# A two-helix minibinder against bacterial adenylate kinase

The target is bacterial adenylate kinase: MSVSRYSIVLLGAVGVGKGTQAKKLVDALKVPQISTGDILRAEVQAQTELGKQVQEIMGRGELVADDLLIELVRSRLKKPDTARGAIYDGFPRTVPQADALEHLLAEEGLPTPLVISIEVPDEEIVGRLASRRVCLNCGATFNLTTDESAILSHKCPDGKPAMIVQRDDDKPETVHKRLQVYREKTAPLLDYYKRKRALKTVSGVGTANEVFARVLIELDGSVE

The starting design is a 63-residue minibinder: GLSLEEKERLFQLIYERSLAFFFDAYQNLWDLGYEDPEARERLRRHYRRFMRVIKERYREIFR

Co-folded model of the target and the binder:
């Protein structure tokens, strides 16, 4: 009996719902999600030596180097729960990172990636992020369109008054700039995977379940 | 009052949420490009706020 193995990369701009789709794939395929952001956050939370290093780097307003991210993924792939593969979210973001992932997958005997780019029109992304809210006091996050009553009734866990705001990064003019930079930075990565015949594009418009159905169709069509 | 276990759980929740907020700012720096000085300064401000919040909440919870 053969066991299906998966190397799935999710690409998409901020606001396309990439994280939601990653979680749905984890549940459906029973392989873990590998997110370098989540790994780094766990290291900082645990105050490991890597976590202290990362915290210092980010506190200076710097990005974590590609070498460090690649080694995080290498270390993660040594864990037994990745034996059937993984769903990659937030990595790779560049062609050098994509090339490194190819080598890591080969080292572990895992398949080359199926890459799914989730696309949403810019104006819809702007609208989605314009609805996001955060409490500056306790860090809780909300969506104005789906969580209105939760926002109005929110009580911070330490008893401090809530301070619900829209972040500057979510304002329309900043979001338009973020999307422009994303597309410029991502174009070479999309070309890389297109040349390898590994890239599939799906619409992120609609409910999370509708988007997931489109993702599954591309996954099933690529099993061959 | 809160027991020591309850204080630890409360602080851990606040730490986790504050850290997630800071890491979302890290994603924004990547999205805006690491060469953008405004994005770098925004990340530094988020870090300073994270550190201040964590320090203040620790002191208040465990006083």
């Amino acid at each position: 009996m053969s066991v299906s193995r998966y190397s799935i990369v999710l690409l998409g701009a901020v606001g396309v719902g990439k994280g939601t789709q990653a979680k749905k794939l984890v549940d459906a395929l029973k392989v873990p999600q590998i997110s370098t952001g989540d790994i780094l956050r766990a290291e900082v939370q645990a105050q490991t030596e890597l976590g202290k290093q990362v915290q210092e780097i980010m506190g200076r307003g710097e990005l974590v180097a590609d070498d460090l991210l690649i080694e995080l993924v290498r270390s993660r792939l040594k864990k037994p729960d990745t034996a059937r593969g993984a769903i990659y979210d937030g990595f790779p973001r560049t062609v050098p990172q994509a090339d490194a992932l190819e080598h890591l997958l080969a080292e572990e005997g895992l398949p080359t990636p199926l890459v799914i780019s989730i696309e949403v029109p810019d104006e819809e992304i702007v609208g989605r992020l314009a609805s996001r809210r955060v409490c500056l006091n306790c860090g809780a996050t909300f969506n104005l369109t789906t969580d209105e009553s939760a926002i109005l009734s929110h009580k911070c866990p330490d008893g401090k008054p809530a301070m619900i705001v829209q972040r500057d990064d979510d304002k329309p003019e900043t979001v338009h700039k973020r999307l422009q930079v994303y597309r410029e930075k991502t174009a070479p990565l999309l070309d890389y995977y297109k040349r390898k015949r590994a890239l599939k594009t799906v619409s992120g418009v609609g409910t999370a379940n509708e988007v997931f159905a489109r993702v599954l169709i591309e996954l099933d069509g690529s099993v061959e | 009052g809160l027991s020591l276990e309850e204080k630890e759980r409360l602080f851990q929740l606040i730490y986790e949420r504050s850290l997630a907020f800071f890491f979302d700012a890290y994603q924004n720096l990547w999205d805006l490009g690491y060469e953008d000085p405004e994005a770098r300064e925004r990340l530094r401000r988020h870090y300073r706020r994270f550190m201040r919040v964590i320090k203040e909440r620790y002191r208040e919870i465990f006083r």

The site includes a helical region of the target around V44 and M58, the adjoining loop from G61 to V64, a patch from V134 to A140, and charged residues such as R167, D169, K177 and R178. The binder meets it with two helices and their connecting loop.

All structures and outcomes here are computed, and none has been checked by experiment. Each mutant is compared with the working design, meaning the best-ranked sequence so far.

## The target's R60 to L63 stretch and its arginines

Q: Should I worry that R to E at position 44 might spoil predicted binding?

A: Yes, binding is predicted to worsen. In the binder's second helix, R44 lies against target R60 and hydrogen bonds to its backbone. Glutamate is shorter and cannot donate that bond, which may explain the loss, although the mutant cannot be reliably placed on the target.

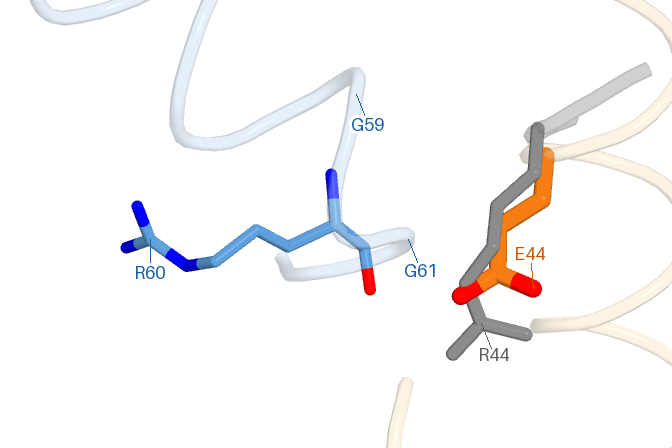
R to E at position 44, with the old side chain in gray, the new one in orange and target G59, R60 and G61 in blue. Each close-up shows one of several predicted models, with close polar atoms joined by dashes; some don't hold up in repeat predictions, and the text doesn't count them.

Q: Is the mutant with Y to L at position 34 predicted to bind more strongly than the working design?

A: No, it is predicted to be about equivalent, so tyrosine stays. Either side chain at this binder loop position rests against target L63, suggesting that the aromatic ring is dispensable. Binder L29 loses contact with target L63, and binder L43 with target M58, at no evident cost.

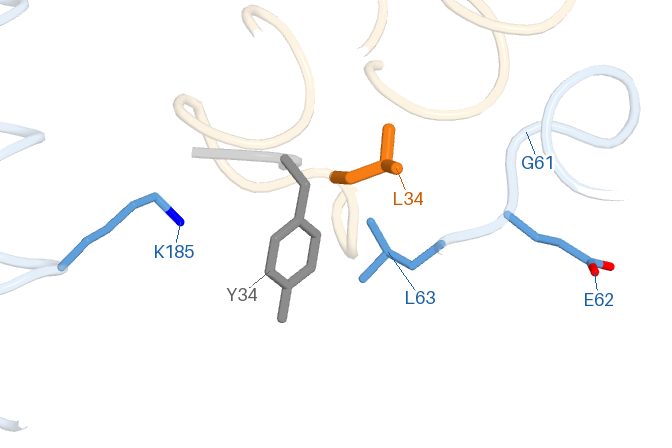
Y to L at position 34, beside target G61, E62, L63 and K185.

Q: Do D to E at position 24 and Y to D at position 47 together favor or disfavor modelled binding?

A: They strongly disfavor it in the model, leaving no dependable bound structure. Binder D24 forms salt bridges with target R132 and R167, while binder Y47 hydrogen bonds to target Q55 and covers G59. A longer acid may fit the arginines poorly, and aspartate lacks tyrosine's reach, but neither mutation can be blamed separately.

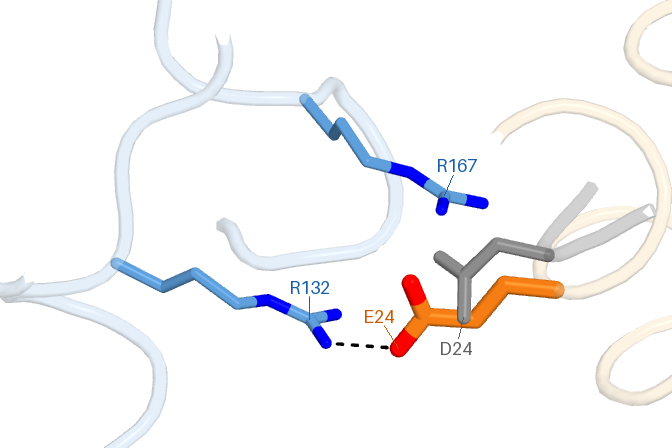
D to E at position 24, with target R132 and R167.

## The binder's first helix and the loop beyond it

Q: Is there reason to fear that S to I at position 18 harms predicted binding?

A: Yes, binding is expected to weaken. Binder S18 only grazes target C138. The mutant's placement is uncertain, but a branched, nonpolar side chain may suit the polar backbone of this target loop poorly.

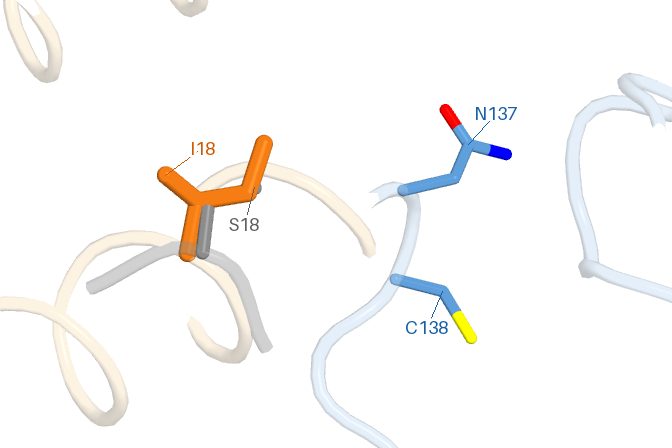
S to I at position 18, near target N137 and C138.

Q: Does N to V at position 28 give a stronger predicted binder?

A: No, a far weaker one is predicted, with no trustworthy fit to the target. Binder N28 sits against target D169 and R178 and hydrogen bonds to them. Valine is similar in size but has no polar group, so it probably leaves these charges poorly satisfied.

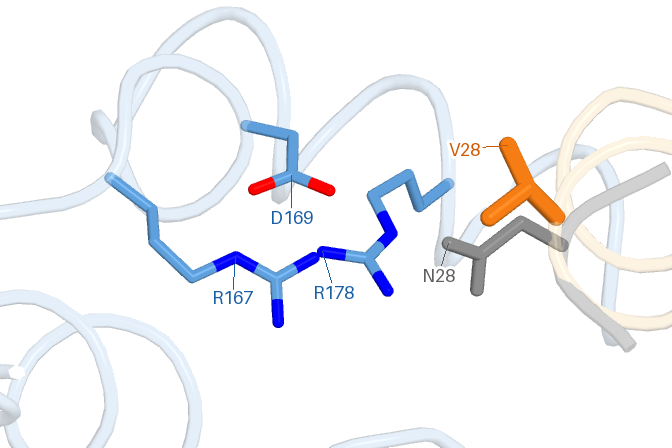
N to V at position 28, among target R167, D169 and R178.

Q: Does F to W at position 23 help or hinder computed binding?

A: It hinders computed binding. Binder F23 nestles among target L40, R41, V44 and M58, a largely hydrophobic pocket. Tryptophan's larger ring may overfill it, though the mutant's bound structure is too uncertain to show a clash.

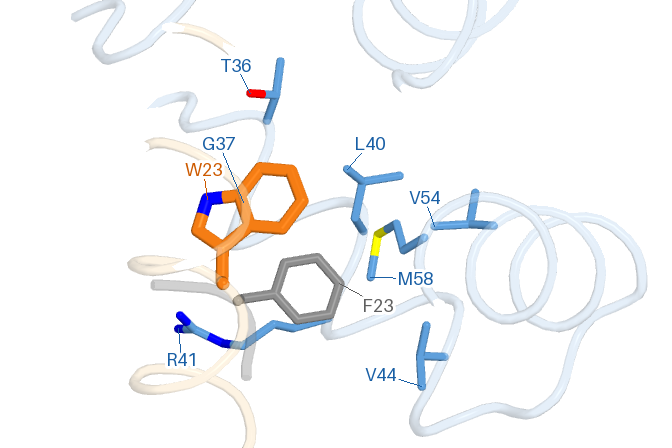
F to W at position 23, with target residues including L40, R41, V44 and M58.

Q: Should I worry that S to Q at position 18 might spoil predicted binding?

A: No, binding is predicted to improve, and this mutant becomes the working design. Where serine only brushes target C138, glutamine hydrogen bonds to the backbone of target L136 and N137. Binder L43 loses its contact with target M58. Given the isoleucine result, the gain seems to come from combining reach with a polar tip.

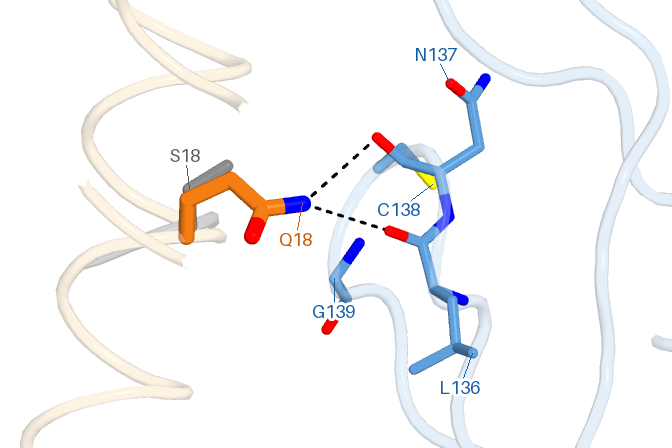
S to Q at position 18, alongside target L136, N137, C138 and G139.

Q: Is the mutant with Y to M at position 34 expected to bind more tightly?

A: No, predicted binding is about the same, and the working design is unchanged. Methionine touches target E62 and L63, as tyrosine does in this design, while binder D31 loses its salt bridge to target R178. Again, position 34 appears tolerant.

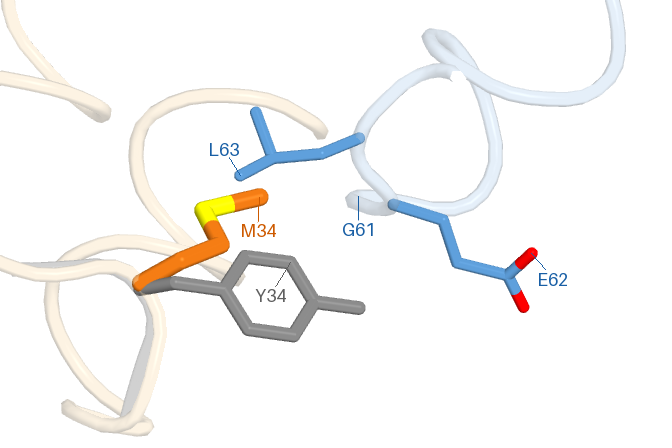
Y to M at position 34, beside target G61, E62 and L63.

Q: Does F to Y at position 21 favor or disfavor predicted binding?

A: It favors predicted binding and is carried forward. Both rings lie against target V134, L136 and R167. Elsewhere, binder R17 gains contact with target A140, and target R93 trades a hydrogen bond from binder Q27 for a salt bridge with binder D31. Binder R57 also no longer sits near the like charge of target K160. These shifts may contribute, since the ring's own contacts do not explain the gain.

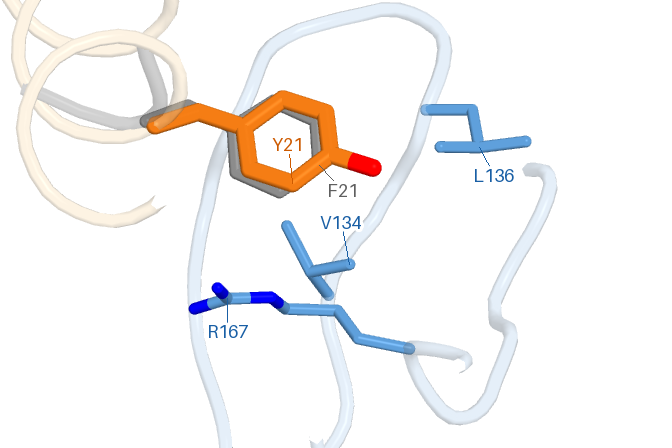
F to Y at position 21, against target V134, L136 and R167.

## Contacts across both helices and the connecting loop

Q: Are L to V at position 19 and R to L at position 49 a worry for predicted binding?

A: Yes, together they are predicted to weaken it. Binder V19 keeps leucine's contacts with target R41, V44 and Q45, but binder L49 loses arginine's contact with target L136. Among other shifts, the salt bridge from binder D31 to target R93 disappears. Either shorter side chain could be responsible.

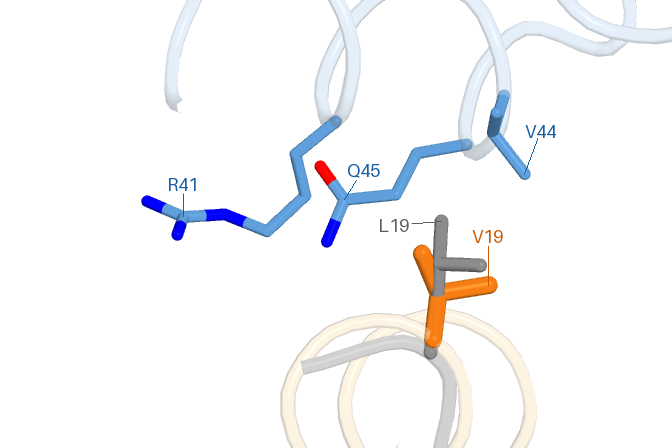
L to V at position 19, facing target R41, V44 and Q45.

Q: Does F to D at position 50 make a stronger binder in the model?

A: No, modelled binding is far weaker, and the complex has no reliable arrangement. Binder F50 makes no consistent contact with the target, so lost contacts do not explain this. The ring may support packing between the binder's helices, which a charge would disturb.

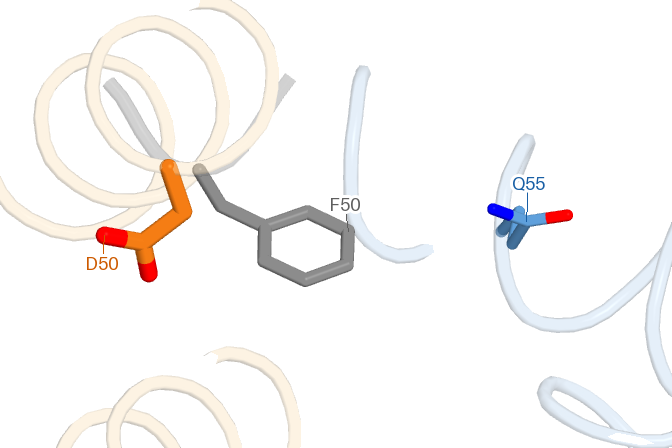
F to D at position 50, with target Q55.

Q: Does D to V at position 36 work for or against predicted binding?

A: It works heavily against predicted binding. From the binder's loop, D36 forms a salt bridge with target K177, whereas valine finds no lasting partner. Binder R17 also loses contact with target A140. The charge pair probably anchors the loop, and valine may suit the loop's shape less well too.

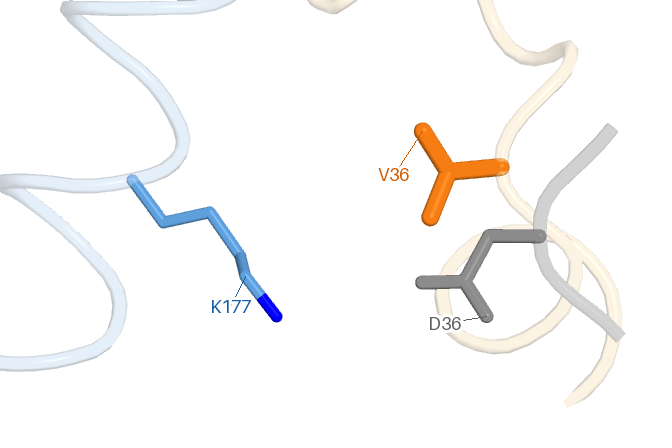
D to V at position 36, with target K177.

Q: Should I be concerned about predicted binding with R to M at position 44?

A: Yes, binding is expected to worsen. Methionine still leans on target R60 but loses arginine's hydrogen bond to that residue's backbone. Together with the glutamate mutant, this suggests that the position needs a hydrogen bond donor as well as packing.

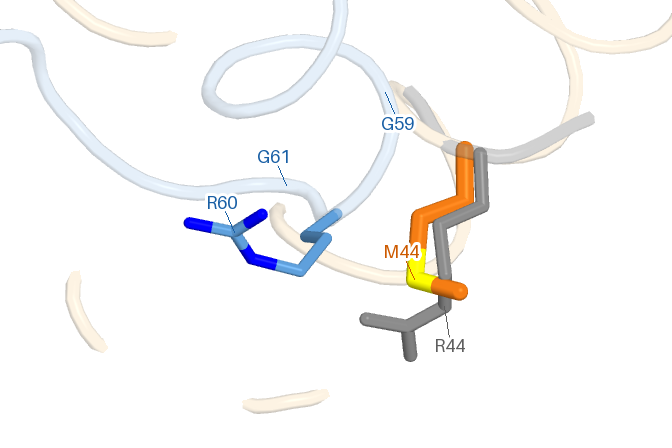
R to M at position 44, beside target G59, R60 and G61.

Q: Is the mutant with Q to I at position 12 and F to L at position 50 a stronger predicted binder?

A: No, it is predicted to be much weaker. Before and after, binder position 12 only skims target Q45, and position 50 has no regular target partner. Binder R57 gains a hydrogen bond to target N137 but nears the positive target K160. These contacts hardly explain so large a drop. A structural role for binder F50 would fit, though position 12 may contribute.

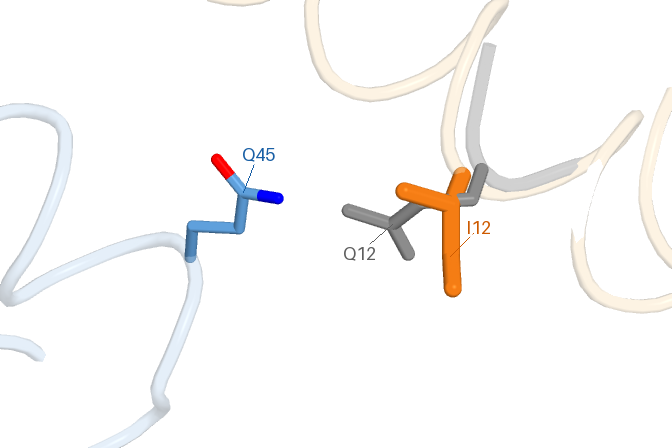
Q to I at position 12, near target Q45.

## Around target R93, C138 and M58

Q: Does W to Q at position 30 favor or disfavor computed binding?

A: It favors computed binding and joins the working design. Near the end of the first helix, glutamine keeps tryptophan's contacts with target L63 and R93, and its backbone now hydrogen bonds to R93. Binder R45 also gains a salt bridge with target D168. A smaller, polar side chain may let the helix settle more comfortably beside the target's arginine.

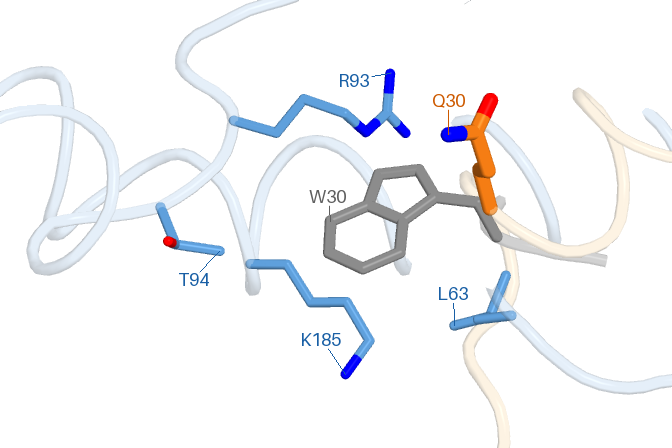
W to Q at position 30, with target L63, R93, T94 and K185.

Q: Should I worry that R to M at position 17 and F to N at position 50 might spoil predicted binding?

A: Yes, binding is predicted to worsen sharply, and the mutant has no dependable placement. Binder R17 lies along target C138, G139 and A140, while binder F50 scarcely reaches target Q55. The effects cannot be separated, but every mutant that replaces F50 fares far worse, consistent with the ring supporting the fold.

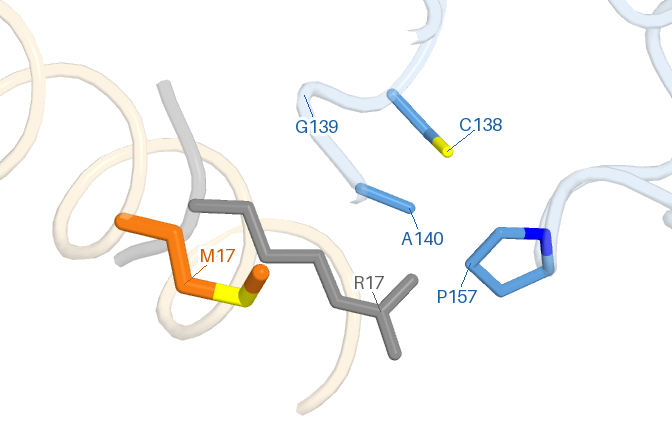
R to M at position 17, laid onto the earlier design's pose, with target C138, G139, A140 and P157.

Q: Do F to L at position 22 and Y to G at position 34 give a stronger predicted binder?

A: Yes, stronger binding is predicted, and both mutations are kept. Binder L22 preserves the contact with target M58, while binder G34 gives up tyrosine's contact with target E62 and only brushes L63. Binder Y26 now reaches target L40, and binder R40 and R44 meet target G61. In exchange, binder D24 loses its salt bridge to target R132, and binder D31 its packing against target R178. Less bulk may let neighboring residues approach the target, but neither mutation can take the credit alone.

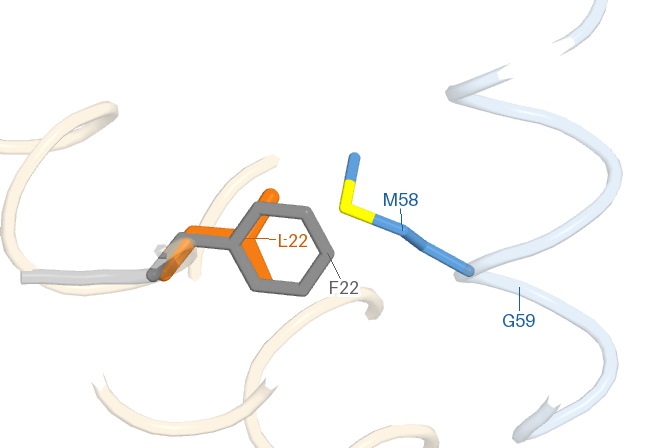
F to L at position 22, beside target M58 and G59.

## The whole interface

The best design overall carries S to Q at position 18, F to Y at position 21, F to L at position 22, W to Q at position 30 and Y to G at position 34. It ranks far above the start, and its interface is predicted with confidence.

Its sequence is: GLSLEEKERLFQLIYERQLAYLFDAYQNLQDLGGEDPEARERLRRHYRRFMRVIKERYREIFR

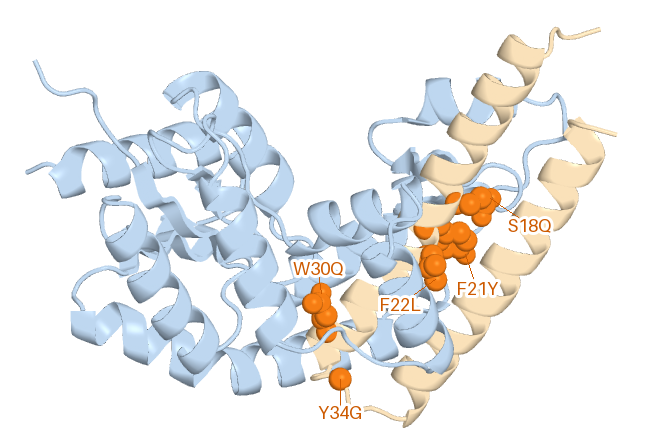
The final complex, with the target in pale blue, the binder in pale orange and side chains that differ from the start as orange spheres.

The predictions favor a hydrophobic face, made of binder L19, L22, F23 and Y26, against the target's L40, V44 and M58 region. Toward target V134 to C138, they favor tyrosine at binder position 21 and a polar side chain at position 18 long enough to reach the target's backbone. Beside target R93, they prefer glutamine to tryptophan at position 30. Position 34 tolerates leucine or methionine, and glycine at least when paired with leucine at position 22.

They also favor matched polar partners: an acid at binder position 36 for target K177, asparagine at position 28 for target D169 and R178, and arginine at position 44 for the backbone of target R60. Binder D24 and Y47 look worth keeping, although they are only tested together.

The changes they disfavor are swapping those polar partners for nonpolar side chains, reversing the charge at position 44, placing isoleucine at position 18 and enlarging the ring at position 23. They also argue against replacing binder F50, which appears to matter even though it hardly meets the target.